# Exploring an antibody interface on Cas2

The starting design is an antibody Fv that sits across an acidic loop and neighbouring helices of the CRISPR-associated endoribonuclease Cas2.

Target: MTTGLLFSAKQFCLVSYDVVEDRARLRIMKLLKAHGFRVQKSVFECILSEAQIANLGKRLAKLIDEETDSVRIYRLCGECRGRVEVLGSGEVSEIPLVTVV

Starting design: VH: QVQLVQSGAEVKKPGSSVKVSCKASGYTFSRYAISWVRQAPGQGLEYLGYINLVHDTANYNDKFKGRVTITADKSTSTAYMELSSLRSEDTAVYYCARSSDSEFEKATDVWGQGTMVTVSS VL: DVVMTQSPLSLPVTLGQPASISCRSSQSPSSIFADYSLYWFQQRPGQSPRRLIYKVDYRDSGVPDRFSGSGSGTDFTLKISRVEAEDVGVYYCMQRLQGKATFGQGTKLEIK

Structure prediction before any mutation:
Amino acid sequence: MTTGLLFSAKQFCLVSYDVVEDRARLRIMKLLKAHGFRVQKSVFECILSEAQIANLGKRLAKLIDEETDSVRIYRLCGECRGRVEVLGSGEVSEIPLVTVV
Amino acid sequence: QVQLVQSGAEVKKPGSSVKVSCKASGYTFSRYAISWVRQAPGQGLEYLGYINLVHDTANYNDKFKGRVTITADKSTSTAYMELSSLRSEDTAVYYCARSSDSEFEKATDVWGQGTMVTVSS
Amino acid sequence: DVVMTQSPLSLPVTLGQPASISCRSSQSPSSIFADYSLYWFQQRPGQSPRRLIYKVDYRDSGVPDRFSGSGSGTDFTLKISRVEAEDVGVYYCMQRLQGKATFGQGTKLEIK
């Protein structure tokens, strides 16, 4: 069982995007690489605070063409994250636990 | 040069349908969306919907409750807006428009010249 | 379902003076995308509309730098730093949310 402080501080987010223009798509990929792990061509798993989600959303909104592109941010609760299943290559990103030294 | 040229004015009877065309030129038609906006005489702008030509999907203003259909023919670079079950309130100028929000090139929009549709008995 | 409310609806302005047009959205103030999907349009008499501002504060190509957009939450503003005769017309805000776009009622700018 993870502590409530870890969940209240950061949240597991699945971010997917479908962007037509190549330079915008590359910029979005680079932005998301700074915040999480690429698990599929246009899908990232990110572990983010509320402030990080708001800032990321602002930056993503400015990069897309709203009539041809989309970005989806799925905020998963801990229980819902635990139900993610992977068929094929890859693993689900994990929220870091507090290290005891 | 990007251009949108619309079909000519139409006079229609209540209960009929109208189909307005919007021929695009000067750009890659299939990489953008086409939006439709109308303006009744002396009134403001009202959004009808758009077609996303990348995914061939359309999105509509709920106000029209399935009376509007937006389609396109990529082979002729032409978008269409069809409005059915016409009422006198549908008398308006109908515009098509193409927009770009790209930070990587000049942001532009282009509007058609407008098509007057008059619905009268 | 978003309602866009503009203020004022009529705006007489002296040439060379600033003008300001307000736009308020009925959408929830906590939406992470809706704060940034706000656009401004100009319609000169007898012409098709023209976009001036996209995504709150980005100016379209060829739009004079005397036009600027700002705002956040549900409140947005178009400013003209020095009104010129060619600025006469009707100004509309528009918000695009979840693929659906809604225009404000328009603000008629006139030279007094």

All structures and binding effects here, however plausible, are computed rather than measured. Numbering is sequential along each chain; antibody residues are labelled VH or VL, and unlabelled residues belong to Cas2.

The loop's E67 is surrounded by VH A33, S35, Y47 and Y50 and forms a salt bridge with VL R96. VH F104 rests on the helix bearing R23, while VL loops cover the helical stretch from G57 to K62. Each candidate is built on and compared with the incumbent, the best design so far.

## VH H55R/E105Y

VH H55 hydrogen-bonds to D18, and VH E105 grazes R23. With arginine and tyrosine there, the candidate ranks about level, and the start stays. VH R55 forms a salt bridge with D18 and VH Y105 meets E21, without net benefit.

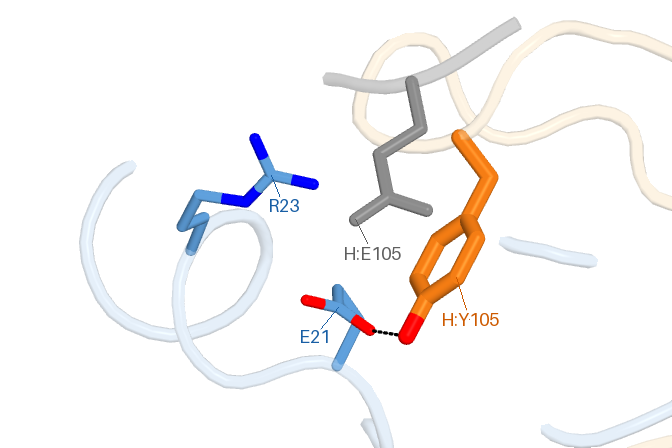
VH E105Y near E21 and R23, with the old side chain gray, the new one orange and target residues blue. Dashes in these pictures mark polar contacts in a single prediction; only those that persist from model to model count as bonds in the text.

## VH S99L

Leucine replaces a serine that only brushes D65 and E67. The candidate ranks higher and becomes the incumbent. The backbones of VH L99 and VH S100 now hydrogen-bond to E67, although VH Y47 and Y50 loosen their hold. Leucine probably helps by shaping its own loop.

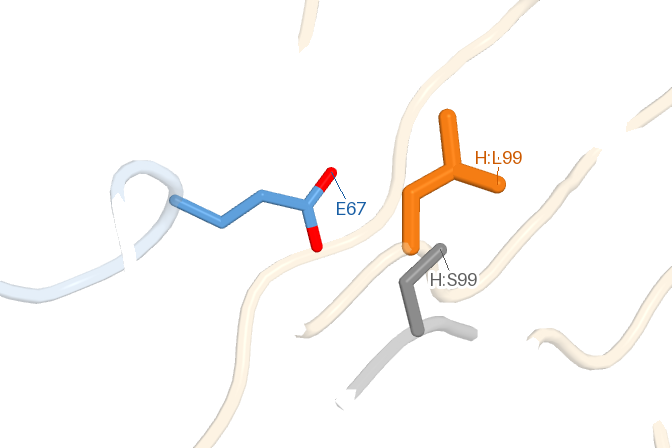
VH S99L beside E67.

## VH R98K and VL S37Y

VH R98 scarcely reaches E67, while VL S37 hydrogen-bonds to E66. Substituting both is inferior by the score. VL Y37 lies against A61 and E66, but the backbone bonds from VH L99 and S100 to E67 disappear, a likely cost.

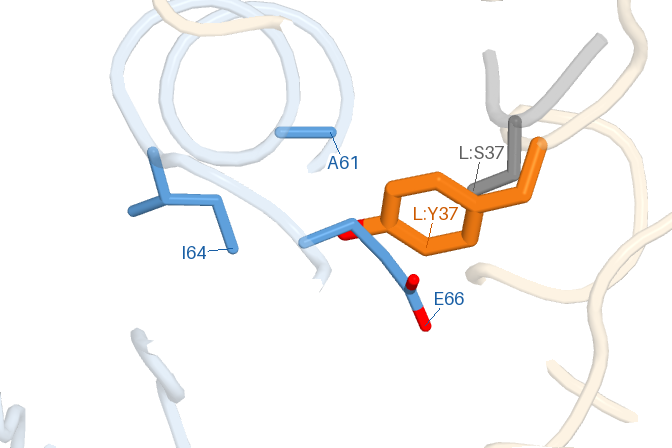
VL S37Y with A61, I64 and E66.

## VH H55S and VL R96D

These substitutions replace the histidine bonded to D18 and the arginine paired with E67. The result ranks far lower, and no reliable binding pose emerges. Aspartate plausibly repels E66 and E67, though losing the histidine may also matter.

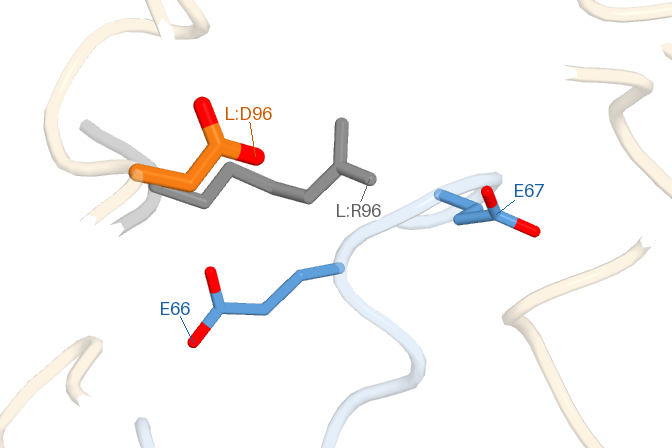
VL R96D near E66 and E67, overlaid on the earlier design's pose.

## VH Y50L/E105R

VH Y50 now only skims E67, and VH E105 lies against E21. This pair is superior by the score and is carried forward. VH L50 packs against E67, while VH R105 forms salt bridges with E21 and D65 and hydrogen-bonds to T68. VH R31 also pairs with E21. A positive charge probably suits this acidic patch, although either substitution could contribute.

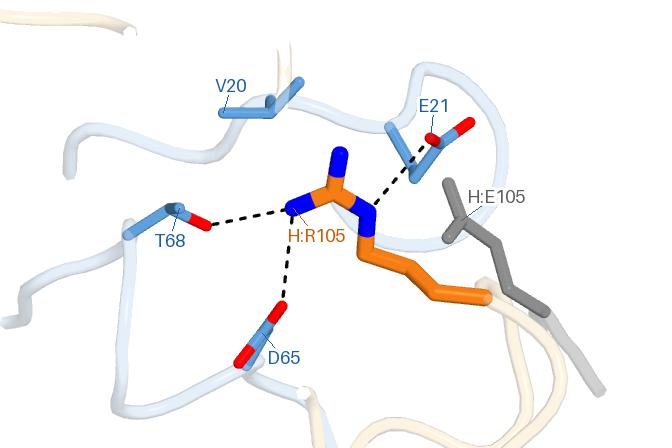
VH E105R among V20, E21, D65 and T68.

## VH R98Y and VL I32Y

Tyrosines replace two lightly engaged residues: VH R98 near E67, and VL I32 near I53, G57 and R75. The candidate ranks lower. VL Y32 contacts I53 and A54 and hydrogen-bonds to R75, but VH Y98 finds no lasting partner and VH N52 loses its bond to the T68 backbone. VH R98 may support its loop, though neither replacement was made alone.

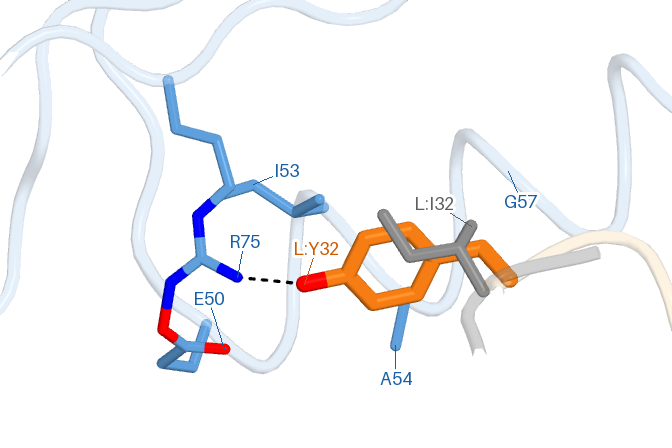
VL I32Y with E50, I53, A54, G57 and R75.

## VH L50Y and VL Y58D

VH L50 touches E67, and VL Y58 leans on K62. Changing both leaves the ranking about the same, so the incumbent stays. VL D58 gains a salt bridge with K62, while VH Y50 hardly reaches E67. The effects may be small or may cancel.

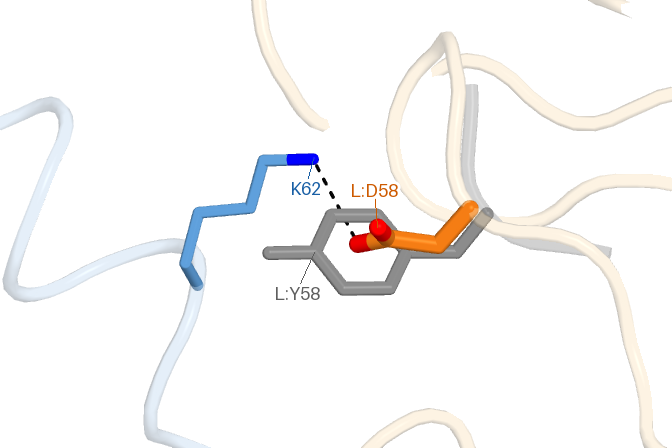
VL Y58D beside K62.

## VH L50Y and VL V56G

Tyrosine again replaces the leucine against E67, while glycine replaces a valine with no lasting target contact. The candidate roughly ties and is not kept. VH Y50 only grazes E67, VL G56 stays clear of Cas2, and contacts elsewhere show both gains and losses.

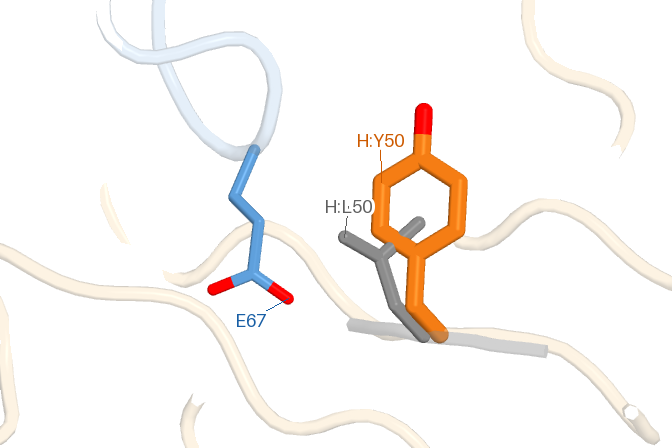
VH L50Y beside E67.

## VH L99S/R105E

VH L99 bonds to E67 through its backbone, and VH R105 bridges E21 and D65. Restoring both starting residues is far inferior by the score. The backbone bonds to E67 and those salt bridges vanish, and VH E105 puts negative charge near D65. VH L50 is still present, suggesting it cannot sustain the earlier gains alone.

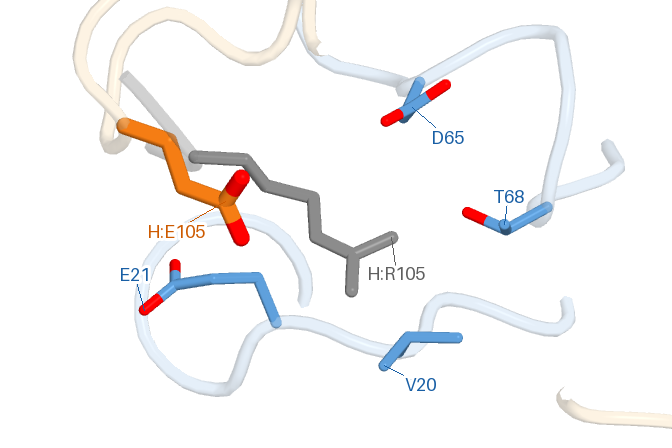
VH R105E among V20, E21, D65 and T68.

## VH L99D/F104M

Here VH L99, with its bond to E67, changes alongside VH F104, which covers R23, A24, R27 and L63. The candidate ranks far lower and cannot be placed confidently. Another acid near E67, the loss of a broad aromatic surface, or both could be responsible.

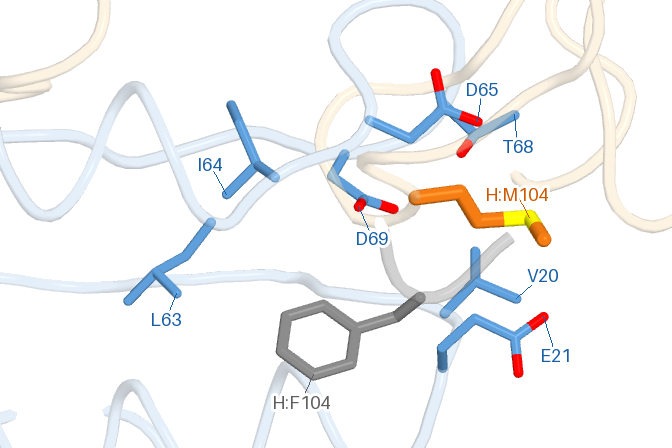
VH F104M overlaid on the earlier design's pose, with target residues including V20, E21, L63 and D65.

## VH A33R

Arginine replaces a small alanine that sits against E67. This single substitution ranks far lower, with no dependable pose. The charges are complementary, but there is probably too little room for so long a side chain.

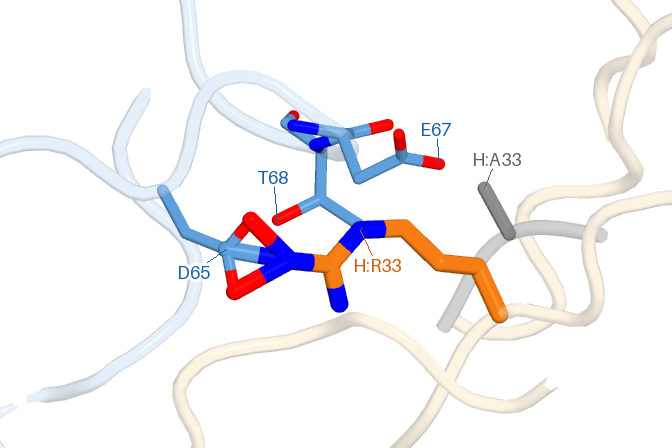
VH A33R with D65, E67 and T68.

## VH A33H/D101Y

VH A33 abuts E67, while VH D101 hydrogen-bonds with D65 and E66 through backbone atoms despite sharing their charge. By the score, the double substitution is far inferior. Its pose is uncertain. Crowding at VH position 33 would fit the arginine result, though removing the aspartate may add to the damage.

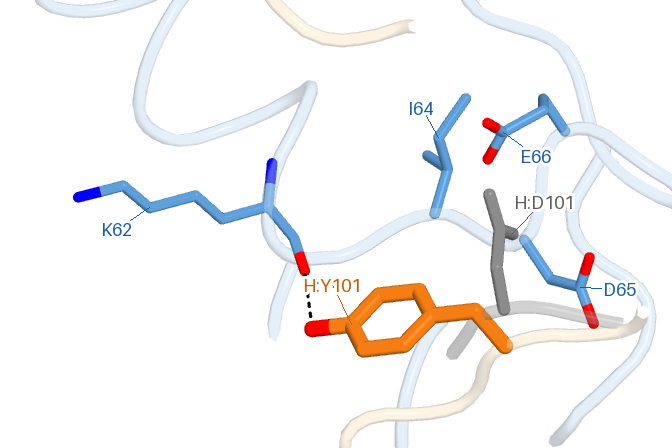
VH D101Y with K62, I64, D65 and E66.

## VH S100Y and VL I32D

VH S100 makes a backbone bond to E67, and VL I32 brushes I53, G57 and R75. Their replacements rank far lower. VH Y100 lies against D65 instead, VH R105 loses packing with V20 and E21, and VL D32 approaches the acidic E50. Both loop distortion and repulsion are plausible causes.

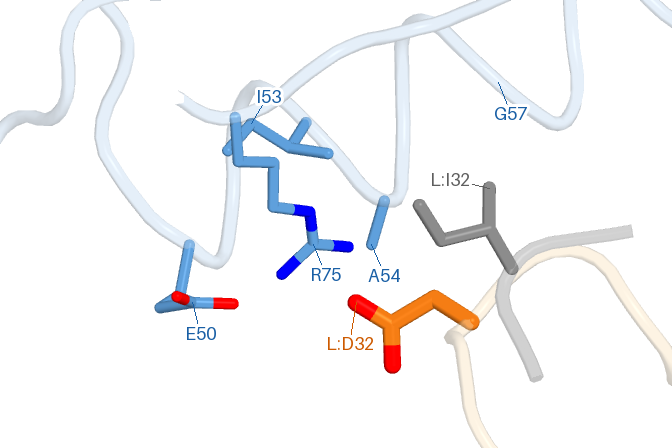
VL I32D with E50, I53, A54, G57 and R75.

## VL S37N

Asparagine replaces the serine that hydrogen-bonds to E66. The ranking is essentially unchanged, and the incumbent remains. VL N37 keeps the bond and adds some packing, so either small polar residue seems acceptable.

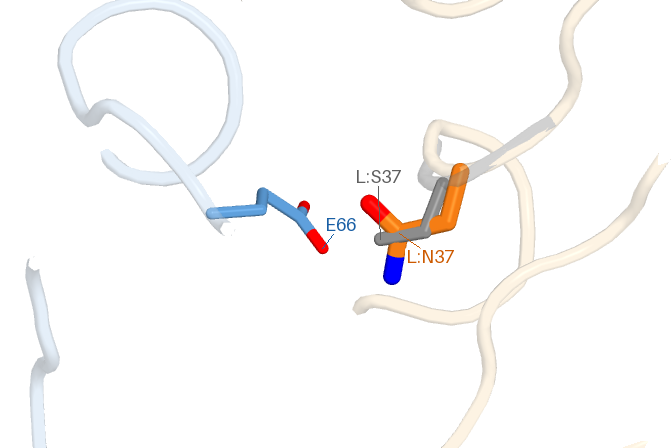
VL S37N beside E66.

## VH H55R and VL D57S

VH H55 hydrogen-bonds to D18, and VL D57 forms a salt bridge with K62. This candidate comes out about even and is set aside. VH R55 gains a salt bridge with D18 as VL S57 lets go of K62, possibly a balanced trade.

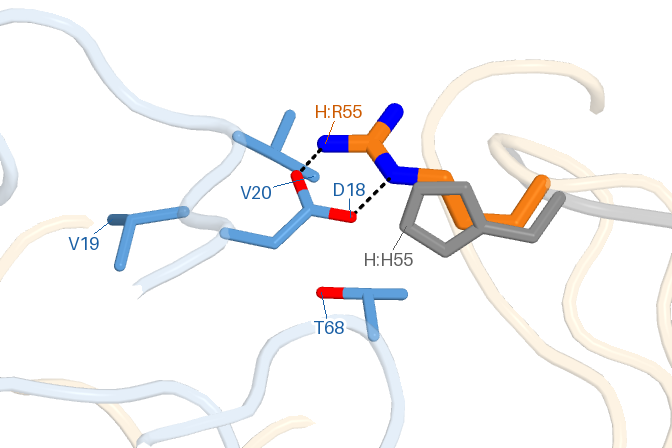
VH H55R with D18, V19, V20 and T68.

## VL P29S/V56G

Neither VL P29 nor VL V56 touches Cas2 consistently. With serine and glycine there, the candidate ranks higher and takes over as incumbent. The new residues make no lasting contact either, and some VL contacts with K62, E66 and I73 are lost. The contacts do not explain this gain.

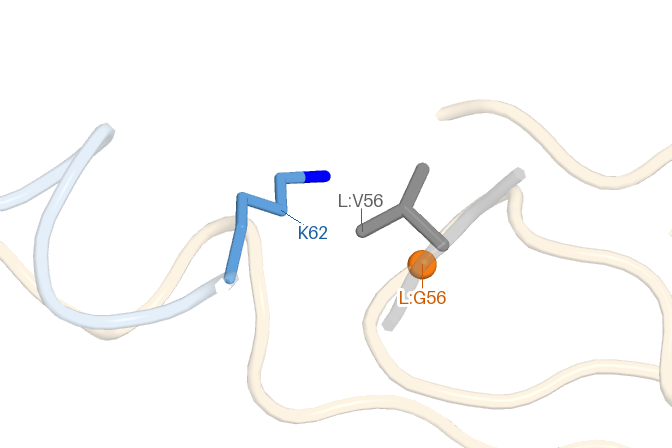
VL V56G with K62.

## The final design

The best design overall carries VH Y50L/S99L/E105R and VL P29S/V56G. It ranks far higher than the start, with a confidently predicted interface.

Final design: VH: QVQLVQSGAEVKKPGSSVKVSCKASGYTFSRYAISWVRQAPGQGLEYLGLINLVHDTANYNDKFKGRVTITADKSTSTAYMELSSLRSEDTAVYYCARLSDSEFRKATDVWGQGTMVTVSS VL: DVVMTQSPLSLPVTLGQPASISCRSSQSSSSIFADYSLYWFQQRPGQSPRRLIYKGDYRDSGVPDRFSGSGSGTDFTLKISRVEAEDVGVYYCMQRLQGKATFGQGTKLEIK

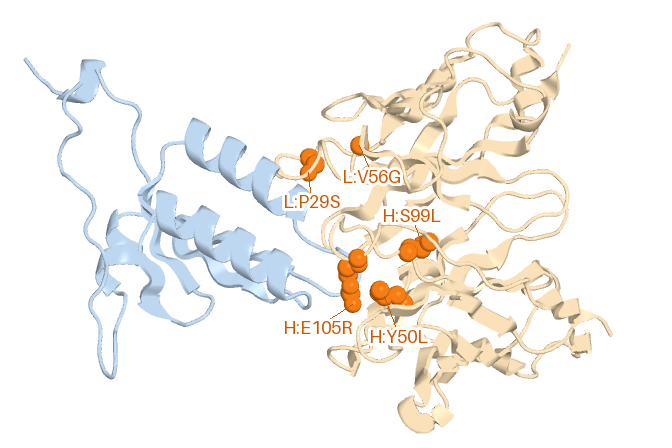
The final complex, with Cas2 pale blue, the antibody pale orange and side chains that differ from the start as orange spheres.

## What Cas2 wants from a binder

The predictions favor a close fit around the acidic loop from D65 to E67. That means a small residue at VH 33, leucine at VH 99, and backbone hydrogen bonds to E67 from VH 99 and 100. Arginines supply complementary charge, with VL R96 facing E67 and VH R105 spanning E21 and D65, though neither was changed alone.

Around this core, the favored design keeps aromatic side chains on the helices (VH F104, VL F33 and VL Y36) and a hydrogen-bonding partner for D18 at VH 55. Serine or asparagine suits VL 37. VL S29 and G56 are favored together, for reasons that remain unclear.

The predictions argue against bulk at VH 33. Less directly, since the evidence comes from paired substitutions, they also disfavor acids at VH 99, VH 105, VL 32 and VL 96, and tyrosine at VH 100 or 101. An extra contact at the rim is unlikely to improve predicted binding if it disturbs the hydrogen bonds to the acidic loop.